# Fitting a nanobody to a helical face of Thf1

Protein Thf1 from Gloeobacterales presents a binder with a mixed chemical problem. The site is almost entirely helical, and its acidic and basic side chains lie among small nonpolar patches. A nanobody has to cover those patches while compensating the polar groups it takes away from water.

The target sequence is: MTSKRTVSDSKRAFFAAYPRPVNSIYRRVIDELLVEVHLLITNQDFRHDPLFATGLLTAYQALMEGYTPVEQRDAILRALCTALELSYEQLHTDAAQWRAIAAELPAQEVLEVMAGKREAGDGRLKAMGDTLAGIANAERFKYSRLFSLGLANILEQAGRAAAMSEKDRLERLQQICTYLKLDYNRVKRDLDFFHSVLERIKRSKEVVDELSQTERRKREERAVSQPG

The starting nanobody is: DVQLVESGGGLVQAGGSLRLSCAASGFTLISDEMYWGRQAPGKGREWVSGILASSAFDAYASSVKGRFTISRDNAKNTLYLQMNNLKPEDTALYYCARLSPRDSEGNYWGQGTQVTVSS

Predicted structure:
Amino acid sequence: MTSKRTVSDSKRAFFAAYPRPVNSIYRRVIDELLVEVHLLITNQDFRHDPLFATGLLTAYQALMEGYTPVEQRDAILRALCTALELSYEQLHTDAAQWRAIAAELPAQEVLEVMAGKREAGDGRLKAMGDTLAGIANAERFKYSRLFSLGLANILEQAGRAAAMSEKDRLERLQQICTYLKLDYNRVKRDLDFFHSVLERIKRSKEVVDELSQTERRKREERAVSQPG
Amino acid sequence: DVQLVESGGGLVQAGGSLRLSCAASGFTLISDEMYWGRQAPGKGREWVSGILASSAFDAYASSVKGRFTISRDNAKNTLYLQMNNLKPEDTALYYCARLSPRDSEGNYWGQGTQVTVSS
């Protein structure tokens, strides 16, 4: 029998799976993501779905875009999945399949299914619609920022196929939120907040890069000035 | 500008193997999500296998896992699908796709290459 997992248990499991230093710019970001996901998945109302999977992968890819060396981005994600008892393969498969549905199938049909305005008869679009209907009709649905990021990513794919403006996508997002019984204002604020986090990471990397270049220049200037 | 051209399809007996190629031009494979899809006669499109170069991610539909292997050759800017132990139900038009992570870039699909598996 297993006792209920704590945040400390997940942090220890992460260190065991990734026993190497994390780049200082990203250390807090990874820790905060681990804590956020831990608290979400241990909530009794949480259920895995492809929008959570797409959202987590979308969030991770965006947060880690500047991380070097590039191969460590994947190693850290695998360690996070191990620590959180999430399937690395399931996350990627769910995201890839739902992104492909949104990009390949007729955009109007996809958008109408997402907004609960069309029942698809069979195939992958029906599976997407059934999943969304289950969320819309759930007695207890555990909303998360990660769900919103997944929803926004899938909507972006369908909107690209339909050549939608950002304004049009936000209007569609509001319709989808109405269908799924989500608070649009909260969803929008969560998406905006995530964007501000990405900007903070970018600025932090720029500062560290500038400091590194300044220290190299100072050492080079001192070396040239020093008597032999 | 962006083009995806598949090759390597053909007629093969059940149990046989084929290697599909997807030659990409107009972009570098490294940064984008790429996948193989297929469409059997009279059926909808099915996602088969995907790769995201920056994360070394490779994933497979359950129907092909263990039999198919996706890979890439960055020097040739080419995506591959190695198909082993082929079954008649693998008969389909196989196409490659590129999904851009950004709205400013479009999504692209190849025309496809036919694979026919005889019993």
């Amino acid at each position: 029998m297993t006792s209920k997992r704590t945040v400390s248990d997940s942090k220890r499991a992460f260190f065991a799976a990734y026993p190497r230093p994390v780049n200082s710019i990203y250390r807090r970001v990874i820790d905060e993501l681990l804590v956020e996901v831990h608290l979400l998945i241990t909530n009794q109302d949480f259920r895995h779905d492809p929008l959570f999977a797409t959202g987590l992968l979308t969030a991770y890819q965006a947060l880690m875009e500047g991380y070097t060396p590039v191969e460590q981005r994947d190693a850290i994600l695998r360690a996070l999945c191990t620590a959180l008892e999430l399937s690395y393969e399931q996350l990627h498969t769910d995201a890839a399949q739902w992104r492909a549905i949104a990009a390949e199938l007729p955009a109007q049909e996809v958008l109408e299914v997402m907004a609960g305005k069309r029942e698809a008869g069979d195939g992958r679009l029906k599976a997407m619609g059934d999943t969304l209907a289950g969320i819309a009709n759930a007695e207890r649905f555990k909303y998360s920022r990660l769900f919103s990021l997944g929803l926004a990513n899938i909507l972006e794919q369908a909107g690209r196929a339909a050549a939608m403006s950002e304004k049009d996508r936000l209007e569609r997002l509001q319709q989808i939120c109405t269908y799924l019984k989500l608070d649009y204002n909260r969803v929008k604020r969560d998406l905006d907040f995530f964007h501000s986090v990405l900007e903070r990471i970018k600025r932090s990397k720029e500062v560290v890069d500038e400091l590194s270049q300044t220290e190299r220049r100072k050492r080079e200037e001192r070396a040239v000035s020093q008597p032999g | 500008d962006v083009q995806l051209v598949e090759s390597g399809g053909g007629l093969v007996q059940a149990g046989g193997s084929l290697r599909l190629s997807c030659a990409a031009s107009g972009f570098t494979l490294i940064s984008d999500e790429m996948y193989w899809g297929r469409q059997a006669p009279g059926k909808g499109r099915e996602w088969v296998s995907g790769i995201l170069a920056s994360s070394a991610f490779d994933a497979y539909a359950s129907s092909v896992k263990g039999r198919f292997t996706i890979s890439r050759d960055n020097a040739k800017n080419t995506l591959y699908l190695q198909m082993n132990n082929l079954k008649p139900e693998d008969t389909a038009l196989y196409y490659c796709a590129r999904l851009s992570p950004r709205d400013s870039e479009g999504n692209y699909w190849g025309q496809g290459t036919q694979v026919t598996v005889s019993s």

All structures and binding effects here are computed, not measured. Residues are numbered sequentially along each chain, not by an antibody scheme.

In the starting model, the binder's Tyr35, Trp47, Tyr95 and Trp109 cover the target helix running from Ala96 to Glu104. CDR1 also pairs with target Arg99, CDR2 rests against Gln61 and His92, and CDR3 reaches Glu65 and the region around Arg160. Each candidate is compared with the current lead, the best design up to that point.

## CDR3 and the edge of CDR2

The first candidate swaps arginine 102 to alanine in CDR3, and predicted affinity falls. The binder's Arg102 forms a salt bridge with target Glu65 and a backbone hydrogen bond with target Arg160. The alanine variant has no reliable pose, so its contacts are unknown, but a methyl group cannot replace the charge pair. The starting design remains the lead.

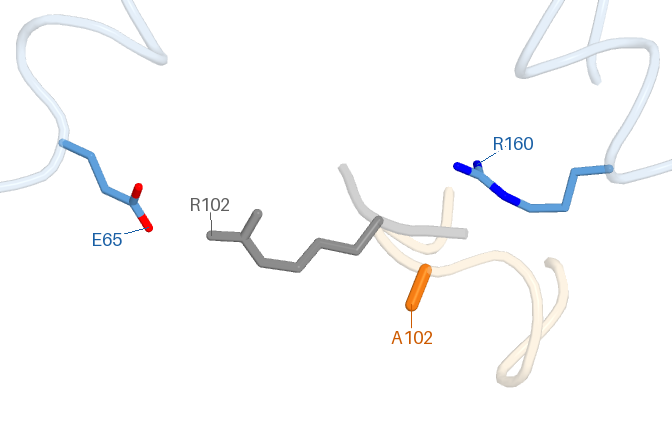
Arginine 102 to alanine, with the old side chain in gray, the new one in orange, and target Glu65 and Arg160 in blue. Only one of the repeated predictions is pictured each time, with dashes for its possible hydrogen bonds; the text follows the consensus of the predictions, so the two can differ.

Changing proline 101 to isoleucine together with aspartate 103 to proline is predicted to strengthen binding. In CDR3, Pro101 only grazes target Arg160, whereas Ile101 packs against target Gln61. Asp103 has salt bridges to target Arg160 and Arg169 but also lies against the like-charged Glu156; Pro103 makes little contact. Elsewhere, binder Ser55 settles against target Asp74. Added packing and relief of repulsion may outweigh the lost bridges, though neither swap is tested alone. Both are carried forward.

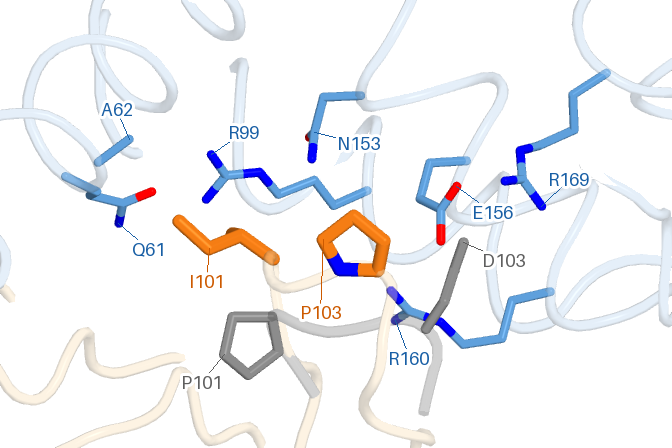
Proline 101 to isoleucine and aspartate 103 to proline, with target residues including Gln61, Glu156, Arg160 and Arg169.

In CDR2, serine 54 to alanine leaves predicted binding about the same. Either residue only brushes target Val70, Arg73 and Asp74, and the binder's neighboring Ser55 loses its packing on Asp74. The hydroxyl seems to contribute little in this setting, and the lead keeps its serine.

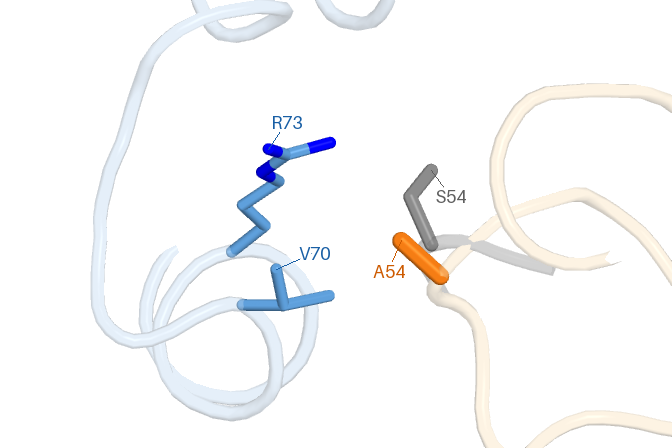
Serine 54 to alanine, beside target Val70 and Arg73.

A candidate with glutamate 105 to aspartate scores below the current lead. Glu105, in CDR3, makes a backbone hydrogen bond with target Arg160, and the variant cannot be placed with confidence. A backbone contact does not readily explain sensitivity to side-chain length, although aspartate might favor a different loop shape. Glu105 stays.

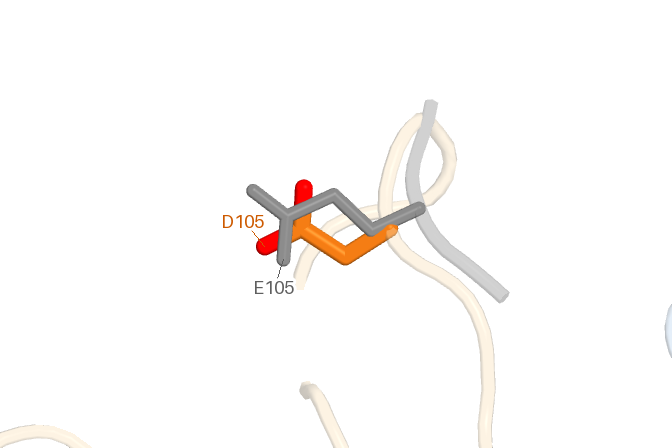
Glutamate 105 to aspartate, with no target residue near enough to draw.

## The loops facing target Gln61 to Arg78

Pairing isoleucine 30 to tyrosine with isoleucine 101 to aspartate makes predicted affinity fall sharply. In the lead, Ile30 of CDR1 rests on target Val70, and Ile101 of CDR3 on target Gln61. No dependable pose emerges for the variant. Tyrosine may be too bulky, or aspartate may be costly to shield from water, but the two effects cannot be separated. Neither swap is kept.

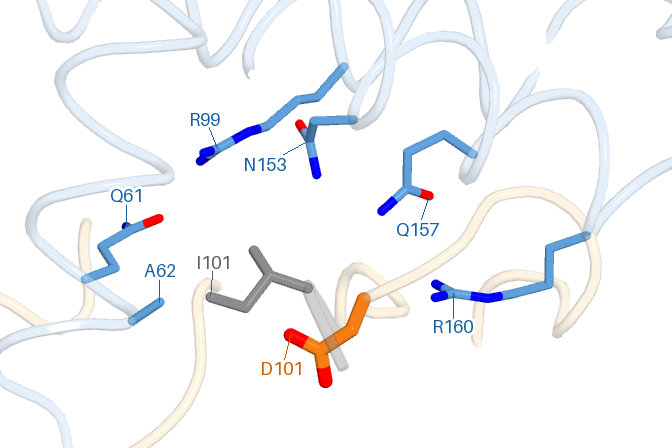
Isoleucine 101 to aspartate, laid onto the earlier design's pose, with target residues including Gln61, Ala62, Arg99 and Arg160.

Serine 54 to asparagine scores roughly level with the current lead and is not adopted. The longer CDR2 side chain packs against target Arg73, which serine scarcely reaches. An added contact need not bring a predicted gain, perhaps because the amide gives up favorable interactions with water to make it.

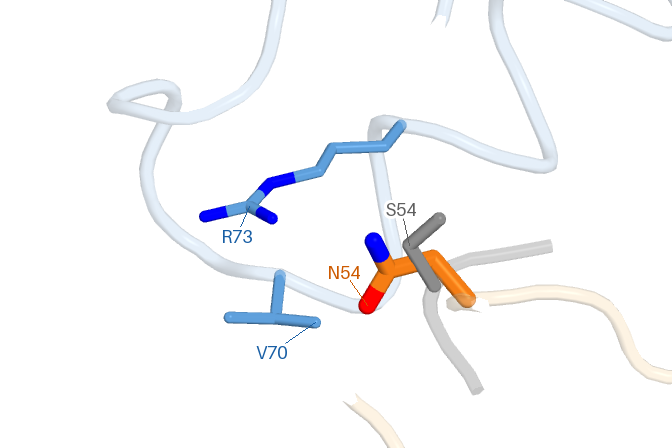
Serine 54 to asparagine, near target Val70 and Arg73.

With alanine 56 to threonine, also in CDR2, predicted affinity rises. Ala56 makes only glancing contact with target Asp74. Thr56 forms a backbone hydrogen bond with that residue and further hydrogen bonds to both Asp74 and target Arg78, while binder Ser55 loses its packing on Asp74. A hydroxyl can both donate and accept, which probably suits this adjacent acid and base. Thr56 joins the lead.

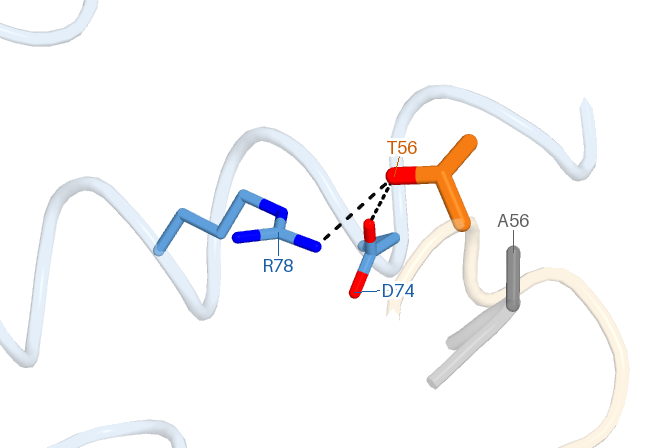
Alanine 56 to threonine, with target Asp74 and Arg78.

## Around the target's Arg160, Arg99 and Arg73

The next candidate combines serine 100 to glutamate with glutamate 105 to tyrosine, and predicted binding is much weaker. Both original CDR3 residues make backbone hydrogen bonds, Ser100 with target Gln157 and Arg160, and Glu105 with Arg160. The variant's placement is uncertain. Larger side chains could disturb the close approach these bonds require, even when one offers a charge complementary to arginine. Either swap could be responsible, and both are dropped.

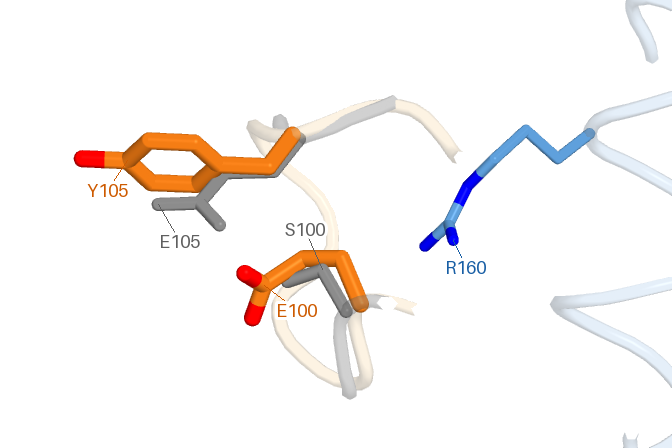
Serine 100 to glutamate and glutamate 105 to tyrosine, with target Arg160.

For glutamate 33 to aspartate in CDR1, the predicted effect is large and positive. Asp33 preserves the salt bridge that Glu33 makes with target Arg99 and adds a hydrogen bond to target Gln61. Contacts also shift around it: binder Ile30 packs on target Val70, binder Leu52 meets target Ala96, and binder Ser54 hydrogen-bonds to target Arg73. In exchange, binder Ser55 loses a hydrogen bond to target Asp74, and binder Asn107 stops packing on target Arg160. The shorter acid plausibly lets CDR1 and CDR2 seat more snugly while keeping the charge pair. This candidate becomes the lead.

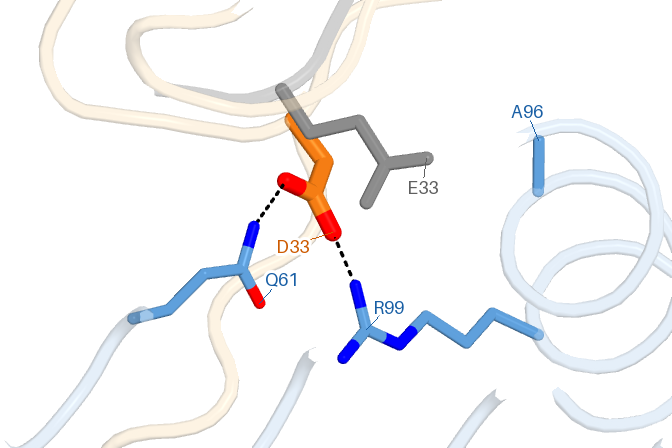
Glutamate 33 to aspartate, among target Gln61, Ala96 and Arg99.

Swapping serine 54 to arginine is predicted to weaken binding. Ser54 now hydrogen-bonds to target Arg73 and packs against it. Arginine packs on target Val70 and Arg73, but loses the hydrogen bond and brings positive charges together. Since alanine and asparagine are tolerated in an earlier lead, repulsion is a likely cause, possibly compounded by the lost bond. Serine is retained.

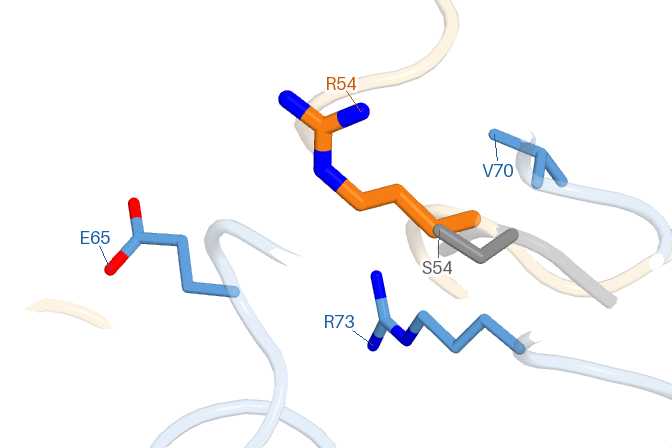
Serine 54 to arginine, with target Glu65, Val70 and Arg73.

Serine 54 to tyrosine, combined with arginine 102 to aspartate, scores below the current lead. Tyr54 lies against target Val70 and Arg73 without serine's hydrogen bond. Asp102 loses both the salt bridge to target Glu65 and the backbone bond to target Arg160. Elsewhere, the binder's Pro103 and Asn107 gain packing on target Glu156 and Arg160, respectively, while its Ile30 leaves Val70. A cost from removing Arg102 would agree with the alanine result, but tyrosine's share is unknown. The pair is set aside.

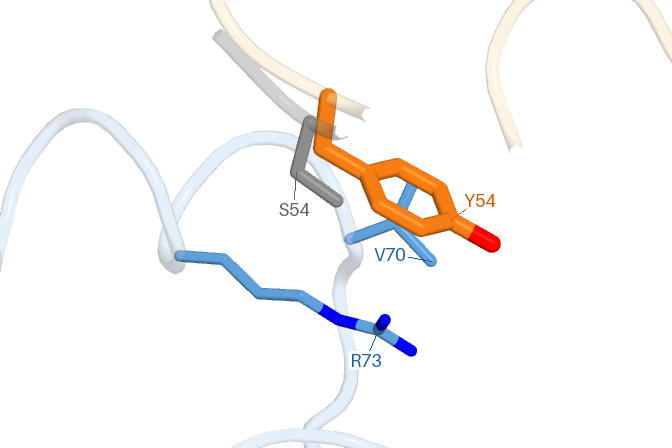
Serine 54 to tyrosine, next to target Val70 and Arg73.

## CDR1, CDR3 and their neighbors

Leucine 29 to valine has essentially no predicted effect. Neither version of this CDR1 residue holds a steady contact with the target, so trimming one nonpolar side chain to another apparently matters little. The lead keeps Leu29.

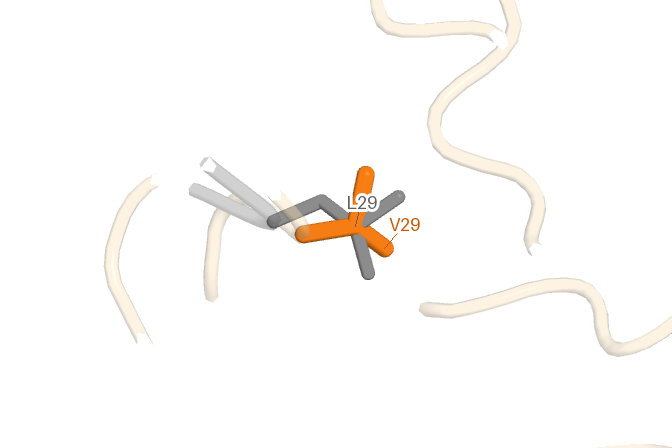
Leucine 29 to valine, with no target residue within drawing distance.

With isoleucine 101 to phenylalanine, predicted affinity holds about steady. The ring keeps isoleucine's packing on target Gln61 and extends to target Ala62. This CDR3 position seems to have room for a larger hydrophobic group without rewarding it, and Ile101 remains.

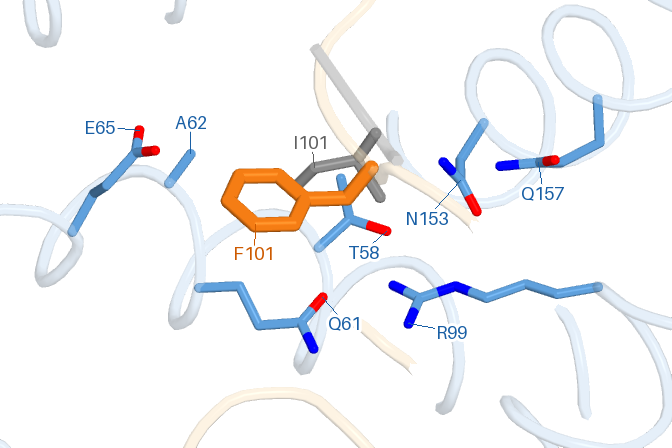
Isoleucine 101 to phenylalanine, with target residues including Thr58, Gln61, Ala62 and Glu65.

Aspartate 33 to glutamine plus asparagine 107 to tyrosine scores far below the current lead. Binder Asp33 engages target Gln61 and Arg99, while Asn107 in CDR3 hydrogen-bonds to target Gln157 and Arg160. The variant has no trustworthy pose. Glutamine removes the charge needed for a salt bridge, and tyrosine replaces a compact amide with a large ring, so either could account for the drop. Neither goes forward.

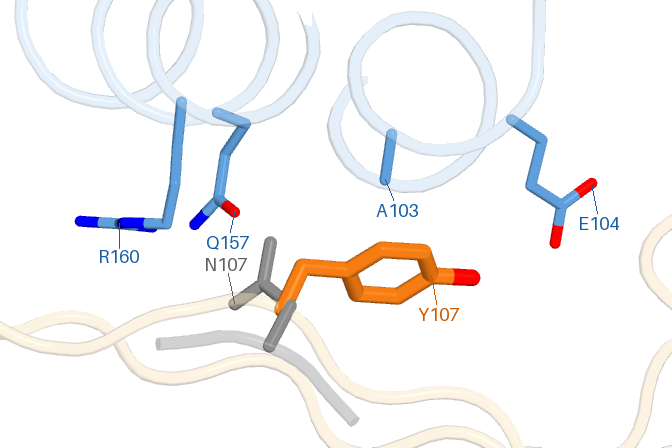
Asparagine 107 to tyrosine, with target Ala103, Glu104, Gln157 and Arg160.

For arginine 102 to asparagine, the predicted effect is strongly negative. Asn102 retains the backbone hydrogen bond with target Arg160 but loses the salt bridge to target Glu65. New packing of binder Pro103 on target Glu156 and binder Asn107 on target Arg160 does not compensate. Every replacement tried at 102 removes the positive charge and appears in a lower-scoring candidate, which points to the bridge, though the contacts do not explain why the losses differ in size. Arg102 stays.

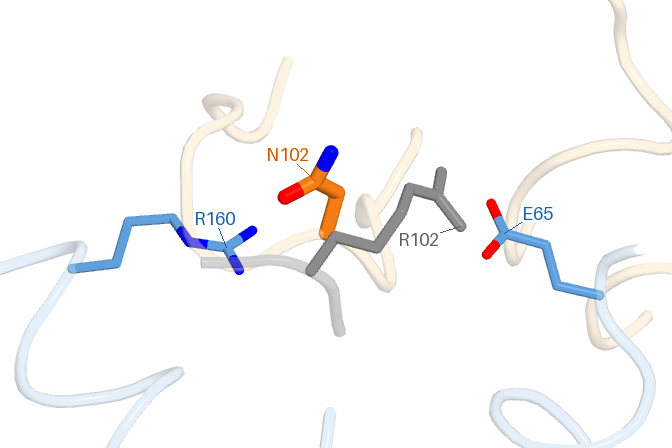
Arginine 102 to asparagine, with target Glu65 and Arg160.

When the swap is aspartate 32 to tyrosine, predicted binding is stronger. Neither residue at this CDR1 position contacts the target steadily, so direct interactions do not explain the gain. The changes appear in CDR3, where Ile101 gains packing on target Ala62 and Asn107 on target Arg160. Tyrosine may act indirectly by influencing how the loops sit together. Tyr32 is carried forward.

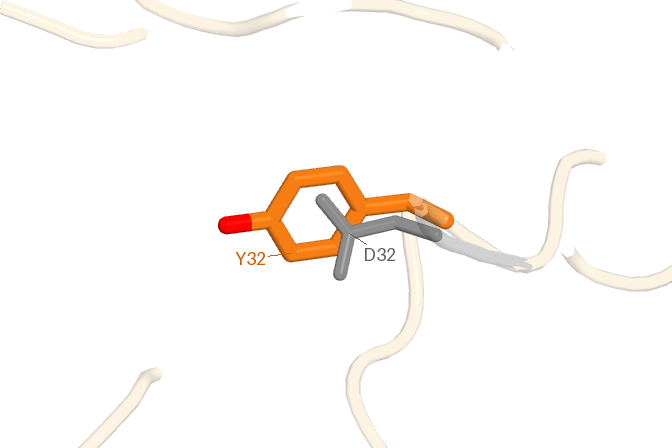
Aspartate 32 to tyrosine, with no target residue close enough to show.

Aspartate 33 to leucine together with serine 55 to arginine is predicted to weaken binding greatly. In the lead, Asp33 bonds with target Gln61 and Arg99, and Ser55 of CDR2 hydrogen-bonds to target Tyr88 and His92. The variant cannot be positioned reliably. Leucine's side chain cannot make aspartate's polar contacts, and arginine may crowd a spot that fits serine, but their separate costs are unknown. The lead is unchanged.

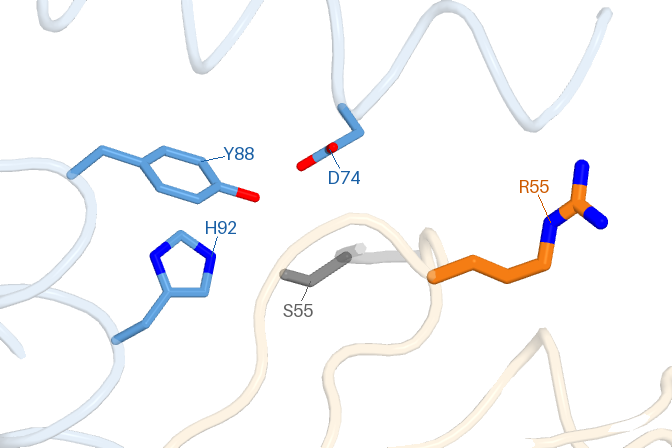
Serine 55 to arginine, laid onto the earlier design's pose, with target Asp74, Tyr88 and His92.

## The whole interface

The best design of the series carries Tyr32, Asp33, Thr56, Ile101 and Pro103. It scores far above the start, and its interface is predicted with confidence.

Its sequence is: DVQLVESGGGLVQAGGSLRLSCAASGFTLISYDMYWGRQAPGKGREWVSGILASSTFDAYASSVKGRFTISRDNAKNTLYLQMNNLKPEDTALYYCARLSIRPSEGNYWGQGTQVTVSS

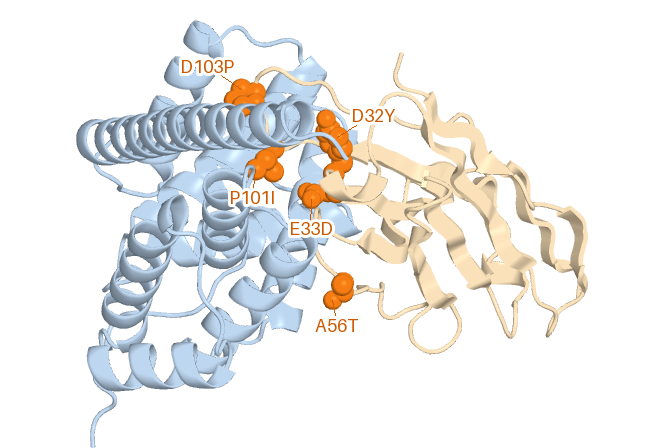
The final complex, with the target in pale blue, the binder in pale orange, and side chains that differ from the start as orange spheres.

The predictions favor a binder with well-placed charges: a short acid at 33 for target Arg99 and Gln61, and arginine at 102 for target Glu65. In CDR2 they favor threonine at 56, facing target Asp74 and Arg78, with a small neutral residue at 54. Position 101 accepts isoleucine or phenylalanine against target Gln61 and Ala62. Proline at 103 is supported only together with Ile101, and tyrosine at 32 appears to help indirectly.

The modelled interface also rests on the binder's aromatic Tyr35, Trp47, Phe57, Tyr95 and Trp109, none of which is varied here. Its Ile30 supplies nonpolar packing, and its compact Ser55, Ser100 and Asn107 supply hydrogen bonds. Bulkier replacements at these four positions are disfavored, though only in paired swaps. The predictions argue more directly against removing the positive charge at 102, shortening Glu105 to aspartate, or placing an arginine at 54 beside the target's Arg73.